Engineer: The starting design is a 79-residue minibinder: SNEEEEGLSVEELVKKVLALIEEVYRKYAKKARDGDDEEVRRALKIIQPARSQVTIALMDGDNAEGLRKAIRLLRELLQ
Its target is a DUF433 domain-containing protein: MTTQEKSETQPLSWEDCPGVARNPRRVGGAWTFGNTRLPLYIVFQNLASGATIEEVAQWFEGITEQQVKEVLAHLARMLEQDRVKEEPPE

In silico complex, binder last:
Amino acid sequence: MTTQEKSETQPLSWEDCPGVARNPRRVGGAWTFGNTRLPLYIVFQNLASGATIEEVAQWFEGITEQQVKEVLAHLARMLEQDRVKEEPPE
Amino acid sequence: SNEEEEGLSVEELVKKVLALIEEVYRKYAKKARDGDDEEVRRALKIIQPARSQVTIALMDGDNAEGLRKAIRLLRELLQ
């Protein structure tokens, strides 16, 4: 990586995700949904345990299904940007 | 339910949630061994977010309402 590449291919971060925020003095500085104290990682843990997006939005006050979907879409964009570039087929 | 939780500190609420989680585990351990996956899955859908409320409280020092919700739901599993 040359000294210029970071300015030309700035990776997406959670700062770029609408509807999330971080406060260094709350929940260990974790990224949270909007103006809530609910960390994104808590929602991901519950989804991984088998909760649906609807159940998560019902369990935790202050978030909606749409907000969870938007965060997941942003995560997908971050991961897509982070993939290894393909080499041309020989 | 026990309305005395409305006067408990966050720290006292955390201890109560953890104690209730342990009671639920003991109640459902037999069902898990017997292969009753539906009841175990129902309990886990309450235990996991209850643990999440404790995590939030330990990191932020607040979350009394989330902890009270966890207590109510855990008690329903023990009824």
How does the binder sit?

Analyst: Every structure and outcome here is computed, and none is measured. The binder lies mainly along its helix 3. At one end, K45 forms a salt bridge with target E55. In the middle, P49 rests against target W59 and F60, Q53 also meets F60, and S52 hydrogen-bonds to target N46 beside I42 and F60. Farther along, I56 touches target P39, M59 touches target V27, and D60 and the loop residue D62 both pair with target R37. From helix 4, K69 reaches target W59 and the backbone of Q58.

Engineer: The first trial substitutes A50→I in the binder's helix 3. What happens?

Analyst: Predicted binding is about the same. Neither alanine nor the larger isoleucine keeps in contact with the target. The starting design remains the template, meaning the best design so far, on which each trial is built.

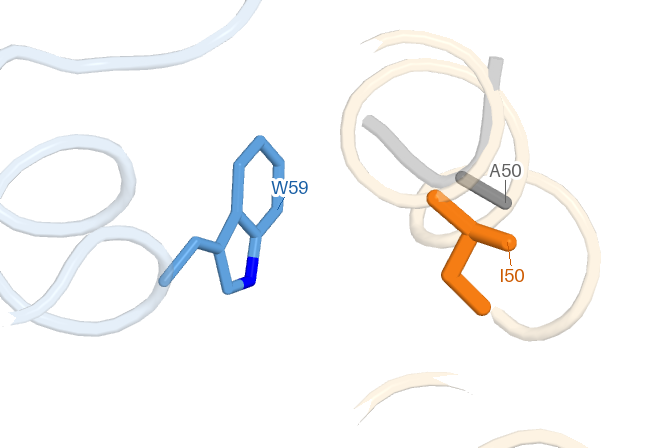
Binder A50→I near target W59, with the old side chain gray, the new one orange and target residues blue. The close-ups each come from a single predicted structure, whose polar contacts are dashed; some don't hold up in repeat predictions, and the text doesn't count them.

Engineer: What about P49→M, A50→L, S52→Q and M59→P, all in helix 3?

Analyst: That variant ranks lower. It has no reliable pose, so its contacts are unknown. Glutamine may be too long to copy serine's hydrogen bond to target N46, and the new proline may distort the helix, but neither effect is isolated.

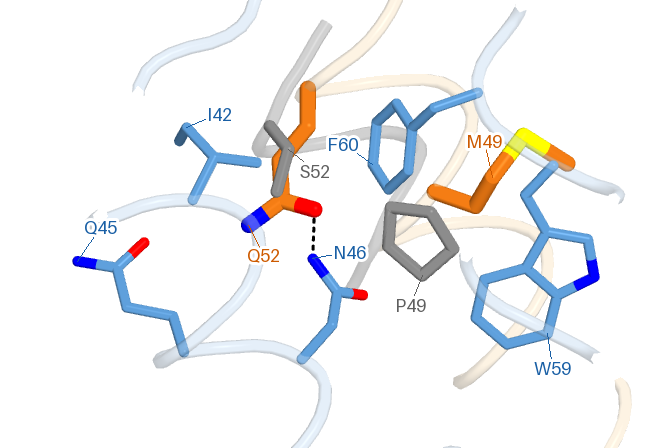
Binder S52→Q and P49→M, with target I42, Q45, N46, W59 and F60.

Engineer: And Q48→N with M59→A, on the same helix?

Analyst: The ranking hardly moves. Asparagine, like glutamine, only grazes target N46 and S49. Alanine still reaches target V27, suggesting that methionine's length is dispensable there.

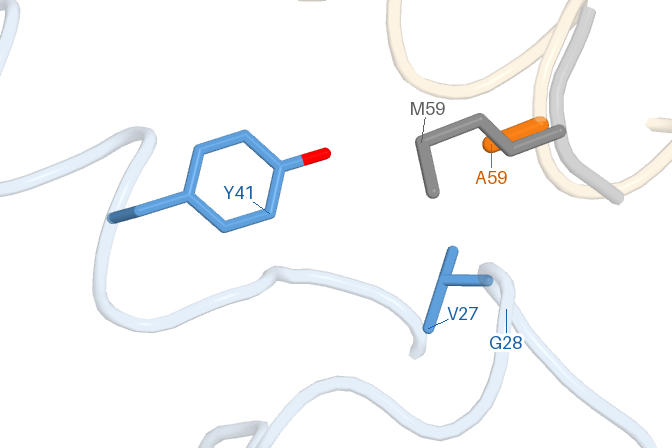
Binder M59→A beside target V27, G28 and Y41.

Engineer: How does Q48→T with D60→Y fare?

Analyst: It is predicted to bind better, and both substitutions enter the template. Threonine turns a glancing contact into packing against target N46 and S49, with a hydrogen bond to S49. Tyrosine gives up aspartate's salt bridge to target R37, instead lying against that residue and bonding to its backbone. Binder I56 also shifts from target P39 to L38 and I42. Either substitution could account for the gain.

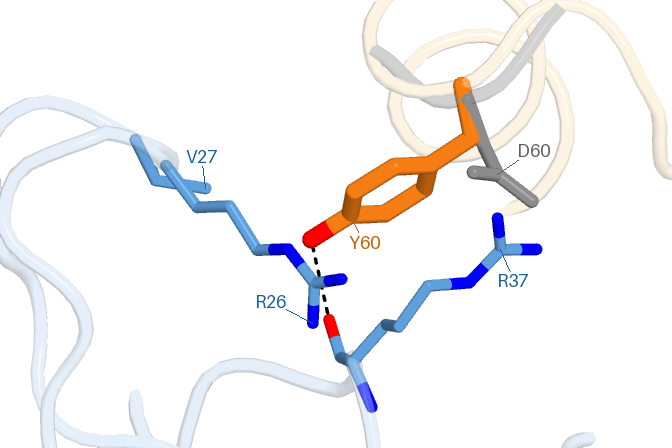
Binder D60→Y with target R26, V27 and R37, the old binder laid onto the new pose.

Engineer: Next come R41→M and K45→A in helix 3, with K69→R and L73→A in helix 4.

Analyst: Predicted binding is far weaker, and no dependable pose emerges. In the template, K45 pairs with target E55, K69 and L73 lean on target W59, and R41 has no lasting contact. The alanines remove a charge and a hydrophobic contact, a plausible cause, though the effects cannot be separated.

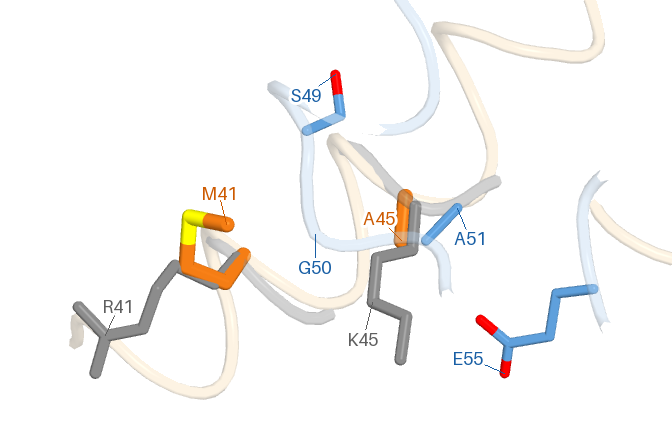
Binder K45→A and R41→M with target S49, G50, A51 and E55, the variant laid onto the earlier pose.

Engineer: What does S52→V do alone, midway along helix 3?

Analyst: The calculation strongly disfavors it. Serine hydrogen-bonds to target N46 while fitting against target F60, whereas the valine variant cannot be placed with confidence. Valine has no hydroxyl and adds a branch, so lost bonding, crowding or both may be responsible.

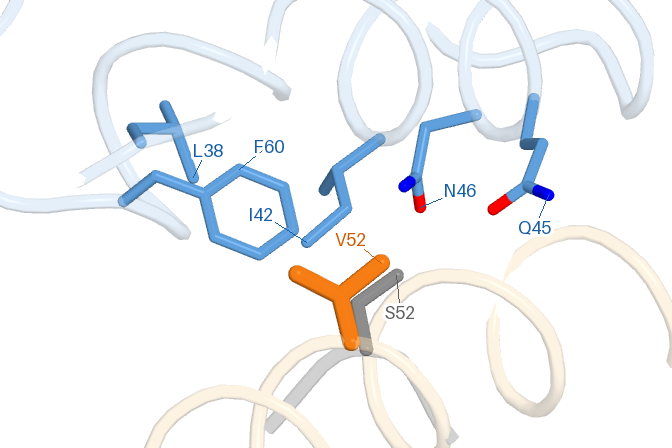
Binder S52→V among target L38, I42, Q45, N46 and F60, the variant laid onto the earlier pose.

Engineer: And K45→Y?

Analyst: It ranks about level, so the template keeps lysine. Tyrosine lies against target G50, A51 and E55, and replaces the salt bridge to E55 with a hydrogen bond. A neutral donor can apparently stand in for the positive charge.

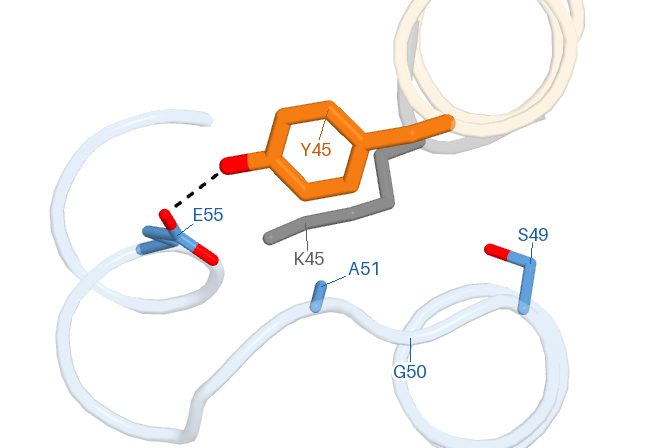
Binder K45→Y with target S49, G50, A51 and E55.

Engineer: What follows from P49→F in helix 3?

Analyst: Predicted binding is stronger, and F49 joins the template. Proline touches target N46 and W59. Phenylalanine sits against both target W59 and F60, while its backbone hydrogen-bonds to target N46. An aromatic ring probably suits that aromatic pair, and removing proline may relax the helix. The gain comes even though binder Q53 loses its contacts with the same pair.

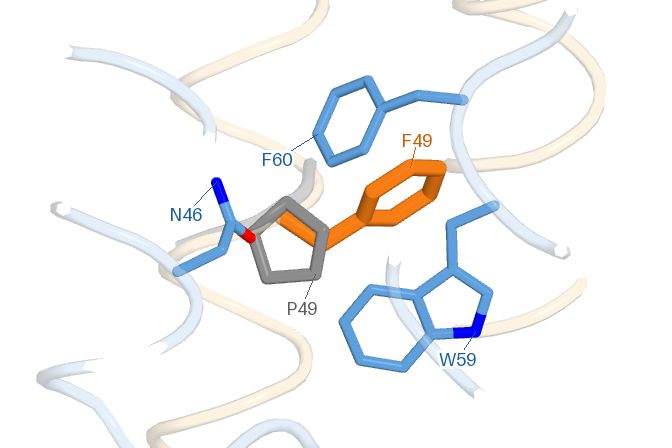
Binder P49→F with target N46, W59 and F60.

Engineer: How about K45→L?

Analyst: That is predicted to bind far worse. Leucine touches target S49, G50 and A51, but the salt bridge to target E55 is gone. Taken with the tyrosine result, this suggests that the position needs a polar partner for the glutamate, which packing alone cannot replace.

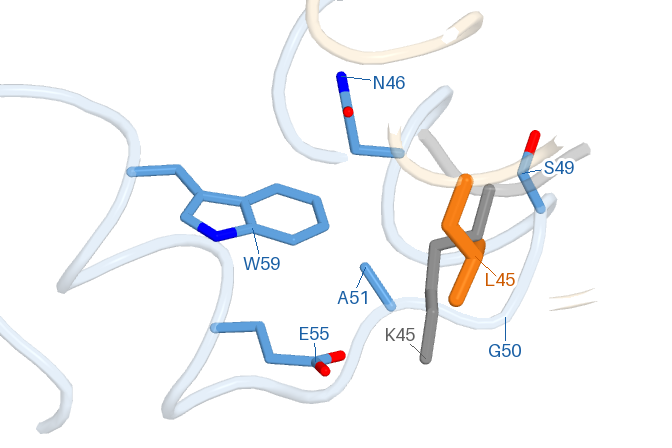
Binder K45→L with target N46, S49, G50, A51, E55 and W59.

Engineer: Over in helix 4, what does L73→F do?

Analyst: It ranks higher and is carried forward. Leucine only brushes target W59, while phenylalanine settles against it. The larger ring seems to close a gap, giving that tryptophan aromatic neighbors from both helix 3 and helix 4.

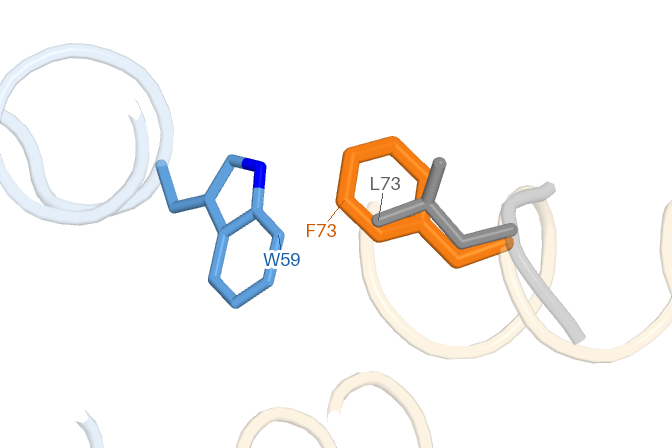
Binder L73→F beside target W59.

Engineer: Now take K15→E and A29→E in helix 2, with L44→Y and M59→D in helix 3.

Analyst: Predicted binding is essentially unchanged, and the template stays. Binder positions 15, 29 and 44 make no persistent contact before or after. Aspartate loses methionine's contacts with target V27 and P39, and binder Y60 and D62 lose their polar links to target R37. The contacts do not explain why this costs so little.

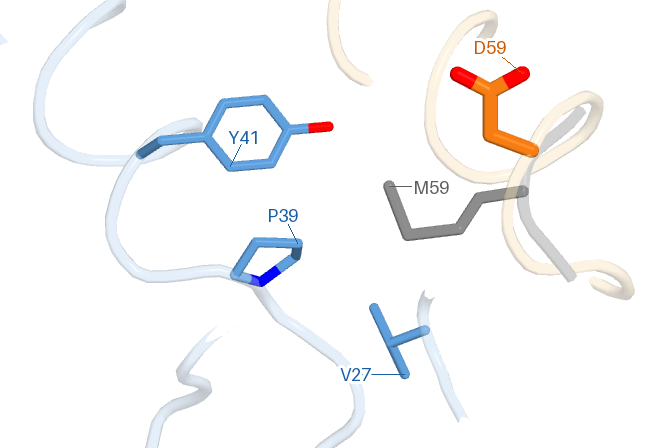
Binder M59→D with target V27, P39 and Y41.

Engineer: What about D62→W in the loop and K69→I in helix 4?

Analyst: The calculation disfavors the pair. Tryptophan lies against target R37 but cannot supply aspartate's salt bridge. Isoleucine loses lysine's packing against target W59 and its hydrogen bonds to the backbone of target Q58 and W59. Either loss could matter.

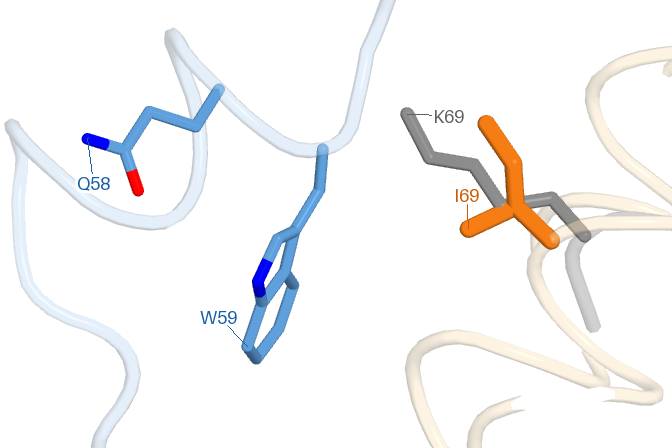
Binder K69→I with target Q58 and W59.

Engineer: And K45→F and I46→L in helix 3, plus D62→N and N63→Q in the loop?

Analyst: This set ranks far lower. Phenylalanine spreads over target S49, G50, A51, E55 and W59, yet lacks both lysine's charge and tyrosine's hydroxyl for bonding to E55. That fits the K45→L result, but asparagine also loses the salt bridge to target R37, so the cause is uncertain. Binder position 46 still touches target W59, and position 63 stays out of contact.

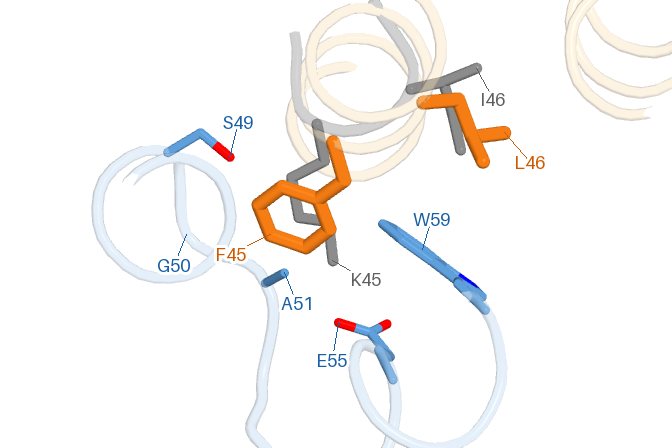
Binder K45→F and I46→L with target S49, G50, A51, E55 and W59.

Engineer: Suppose F49→M, I56→L, Y60→R and K69→A come together.

Analyst: The variant is predicted to bind about as well, and is not adopted. Methionine keeps target W59 but loses F60, and leucine adds target L38. Arginine brings a like charge close to target R37, while alanine drops lysine's backbone bonds. Binder Q53 regains target W59 and F60, which may offset the losses. K69 appears replaceable, at least in this combination.

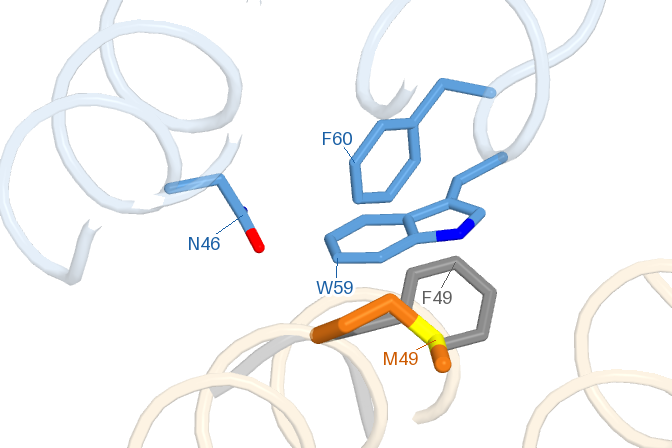
Binder F49→M with target N46, W59 and F60.

Engineer: What do K45→R and T55→K do in helix 3?

Analyst: The calculation has no real preference, so the template stands. Arginine preserves the salt bridge to target E55 and the contacts with target G50 and A51. Lysine at 55 touches target I42 as threonine does, and adds a hydrogen bond to target Q45 without evident benefit.

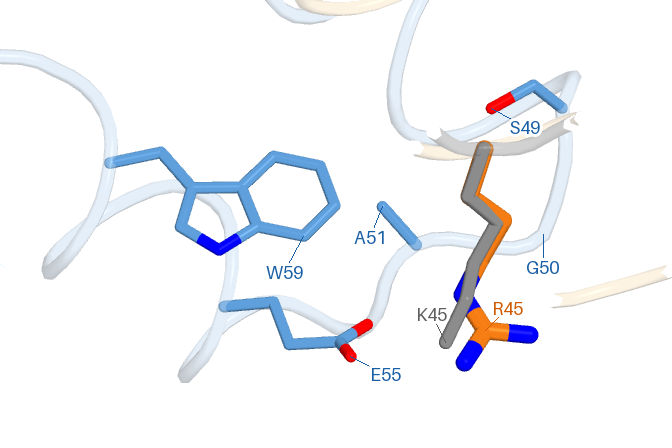
Binder K45→R with target S49, G50, A51, E55 and W59.

Engineer: And F49→R with D62→E?

Analyst: Predicted binding is weaker. Glutamate keeps the salt bridge to target R37. Arginine still touches target W59 but loses target F60 and the backbone bond to target N46, and binder K69 loses its hydrogen bonds too. A charged group fitting poorly at the aromatic patch is the likelier cause, though it is not tested alone.

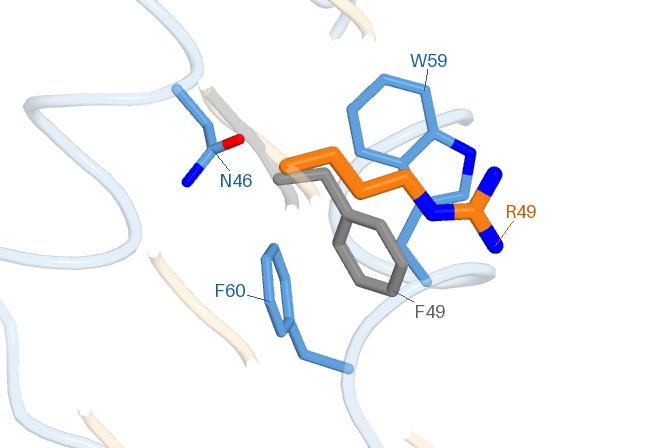
Binder F49→R with target N46, W59 and F60.

Engineer: How does K45→R fare alongside F73→D?

Analyst: The pair is predicted to bind much worse. Aspartate loses phenylalanine's contact with target W59, binder I46 leaves that tryptophan, and binder K69 loses its backbone bonds. Arginine stays by target G50 and A51 but no longer pairs with E55. Since K45→R is tolerated alongside T55→K, the aspartate probably unsettles the wider interface.

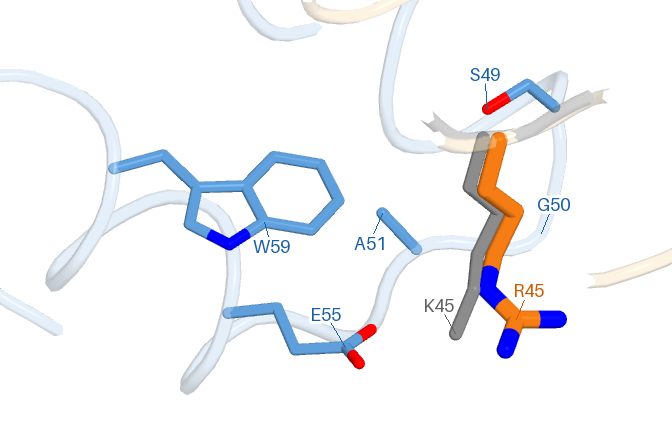
Binder K45→R near target S49, G50, A51, E55 and W59.

Engineer: What about V24→A in helix 2, with D37→K, L44→Y and Y60→E in helix 3?

Analyst: The calculation favors this set, which becomes the template. Glutamate gives up tyrosine's bond to the backbone of target R37 but stays against that residue, gaining a salt bridge to target R26 and a hydrogen bond to the backbone of target V27. An acid plausibly suits those flanking arginines. Unlike leucine, binder Y44 touches target S49 here, while binder positions 24 and 37 remain out of contact. No single substitution can take the credit.

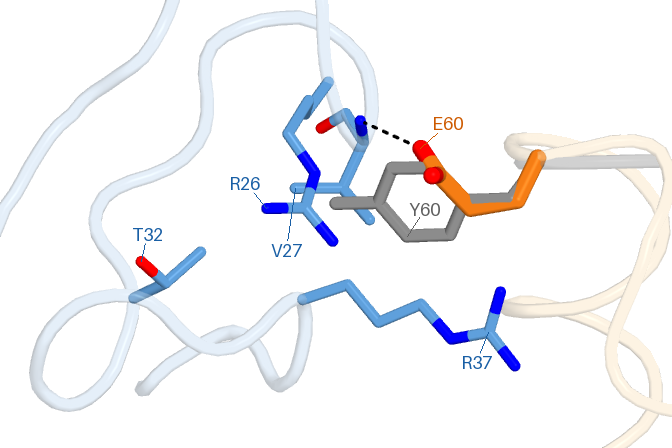
Binder Y60→E with target R26, V27, T32 and R37.

Engineer: Which design is best overall?

Analyst: This last template, which is predicted to bind far better than the start and has a confidently modelled interface. It carries V24→A, D37→K, L44→Y, Q48→T, P49→F, D60→E and L73→F.
Its sequence is: SNEEEEGLSVEELVKKVLALIEEAYRKYAKKARDGDKEEVRRAYKIITFARSQVTIALMEGDNAEGLRKAIRFLRELLQ

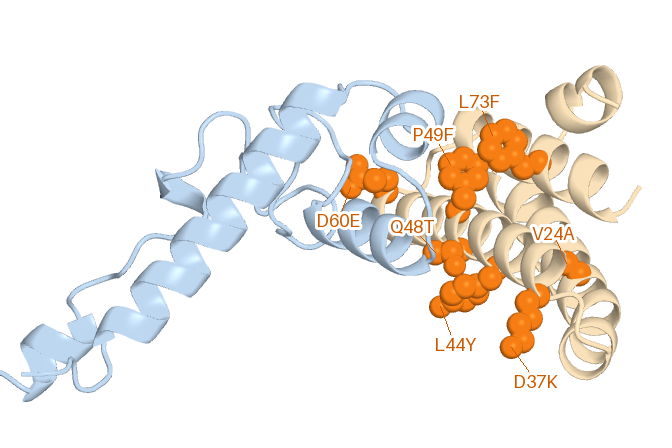
The whole final complex, with the target pale blue, the binder pale orange and side chains that differ from the start as orange spheres.

Engineer: So what does this target want from a binder?

Analyst: The predictions favor hydrophobic packing around target W59 and F60, with phenylalanines at binder positions 49 and 73 supported by I46. Beside them, they favor small hydroxyl side chains: S52 bonding to target N46 and, less certainly, T48 against target N46 and S49. Binder position 45 needs a charge or hydrogen-bond donor for target E55, as lysine, arginine or tyrosine can provide. At the other end, the best design sets the acids E60 and D62 against target R26 and R37, although that region tolerates more variation, as does binder position 59.

The predictions argue against leucine at binder position 45 and valine at 52. With less certainty, because the substitutions come in groups, they also argue against other nonpolar residues at 45, arginine at 49 and aspartate at 73.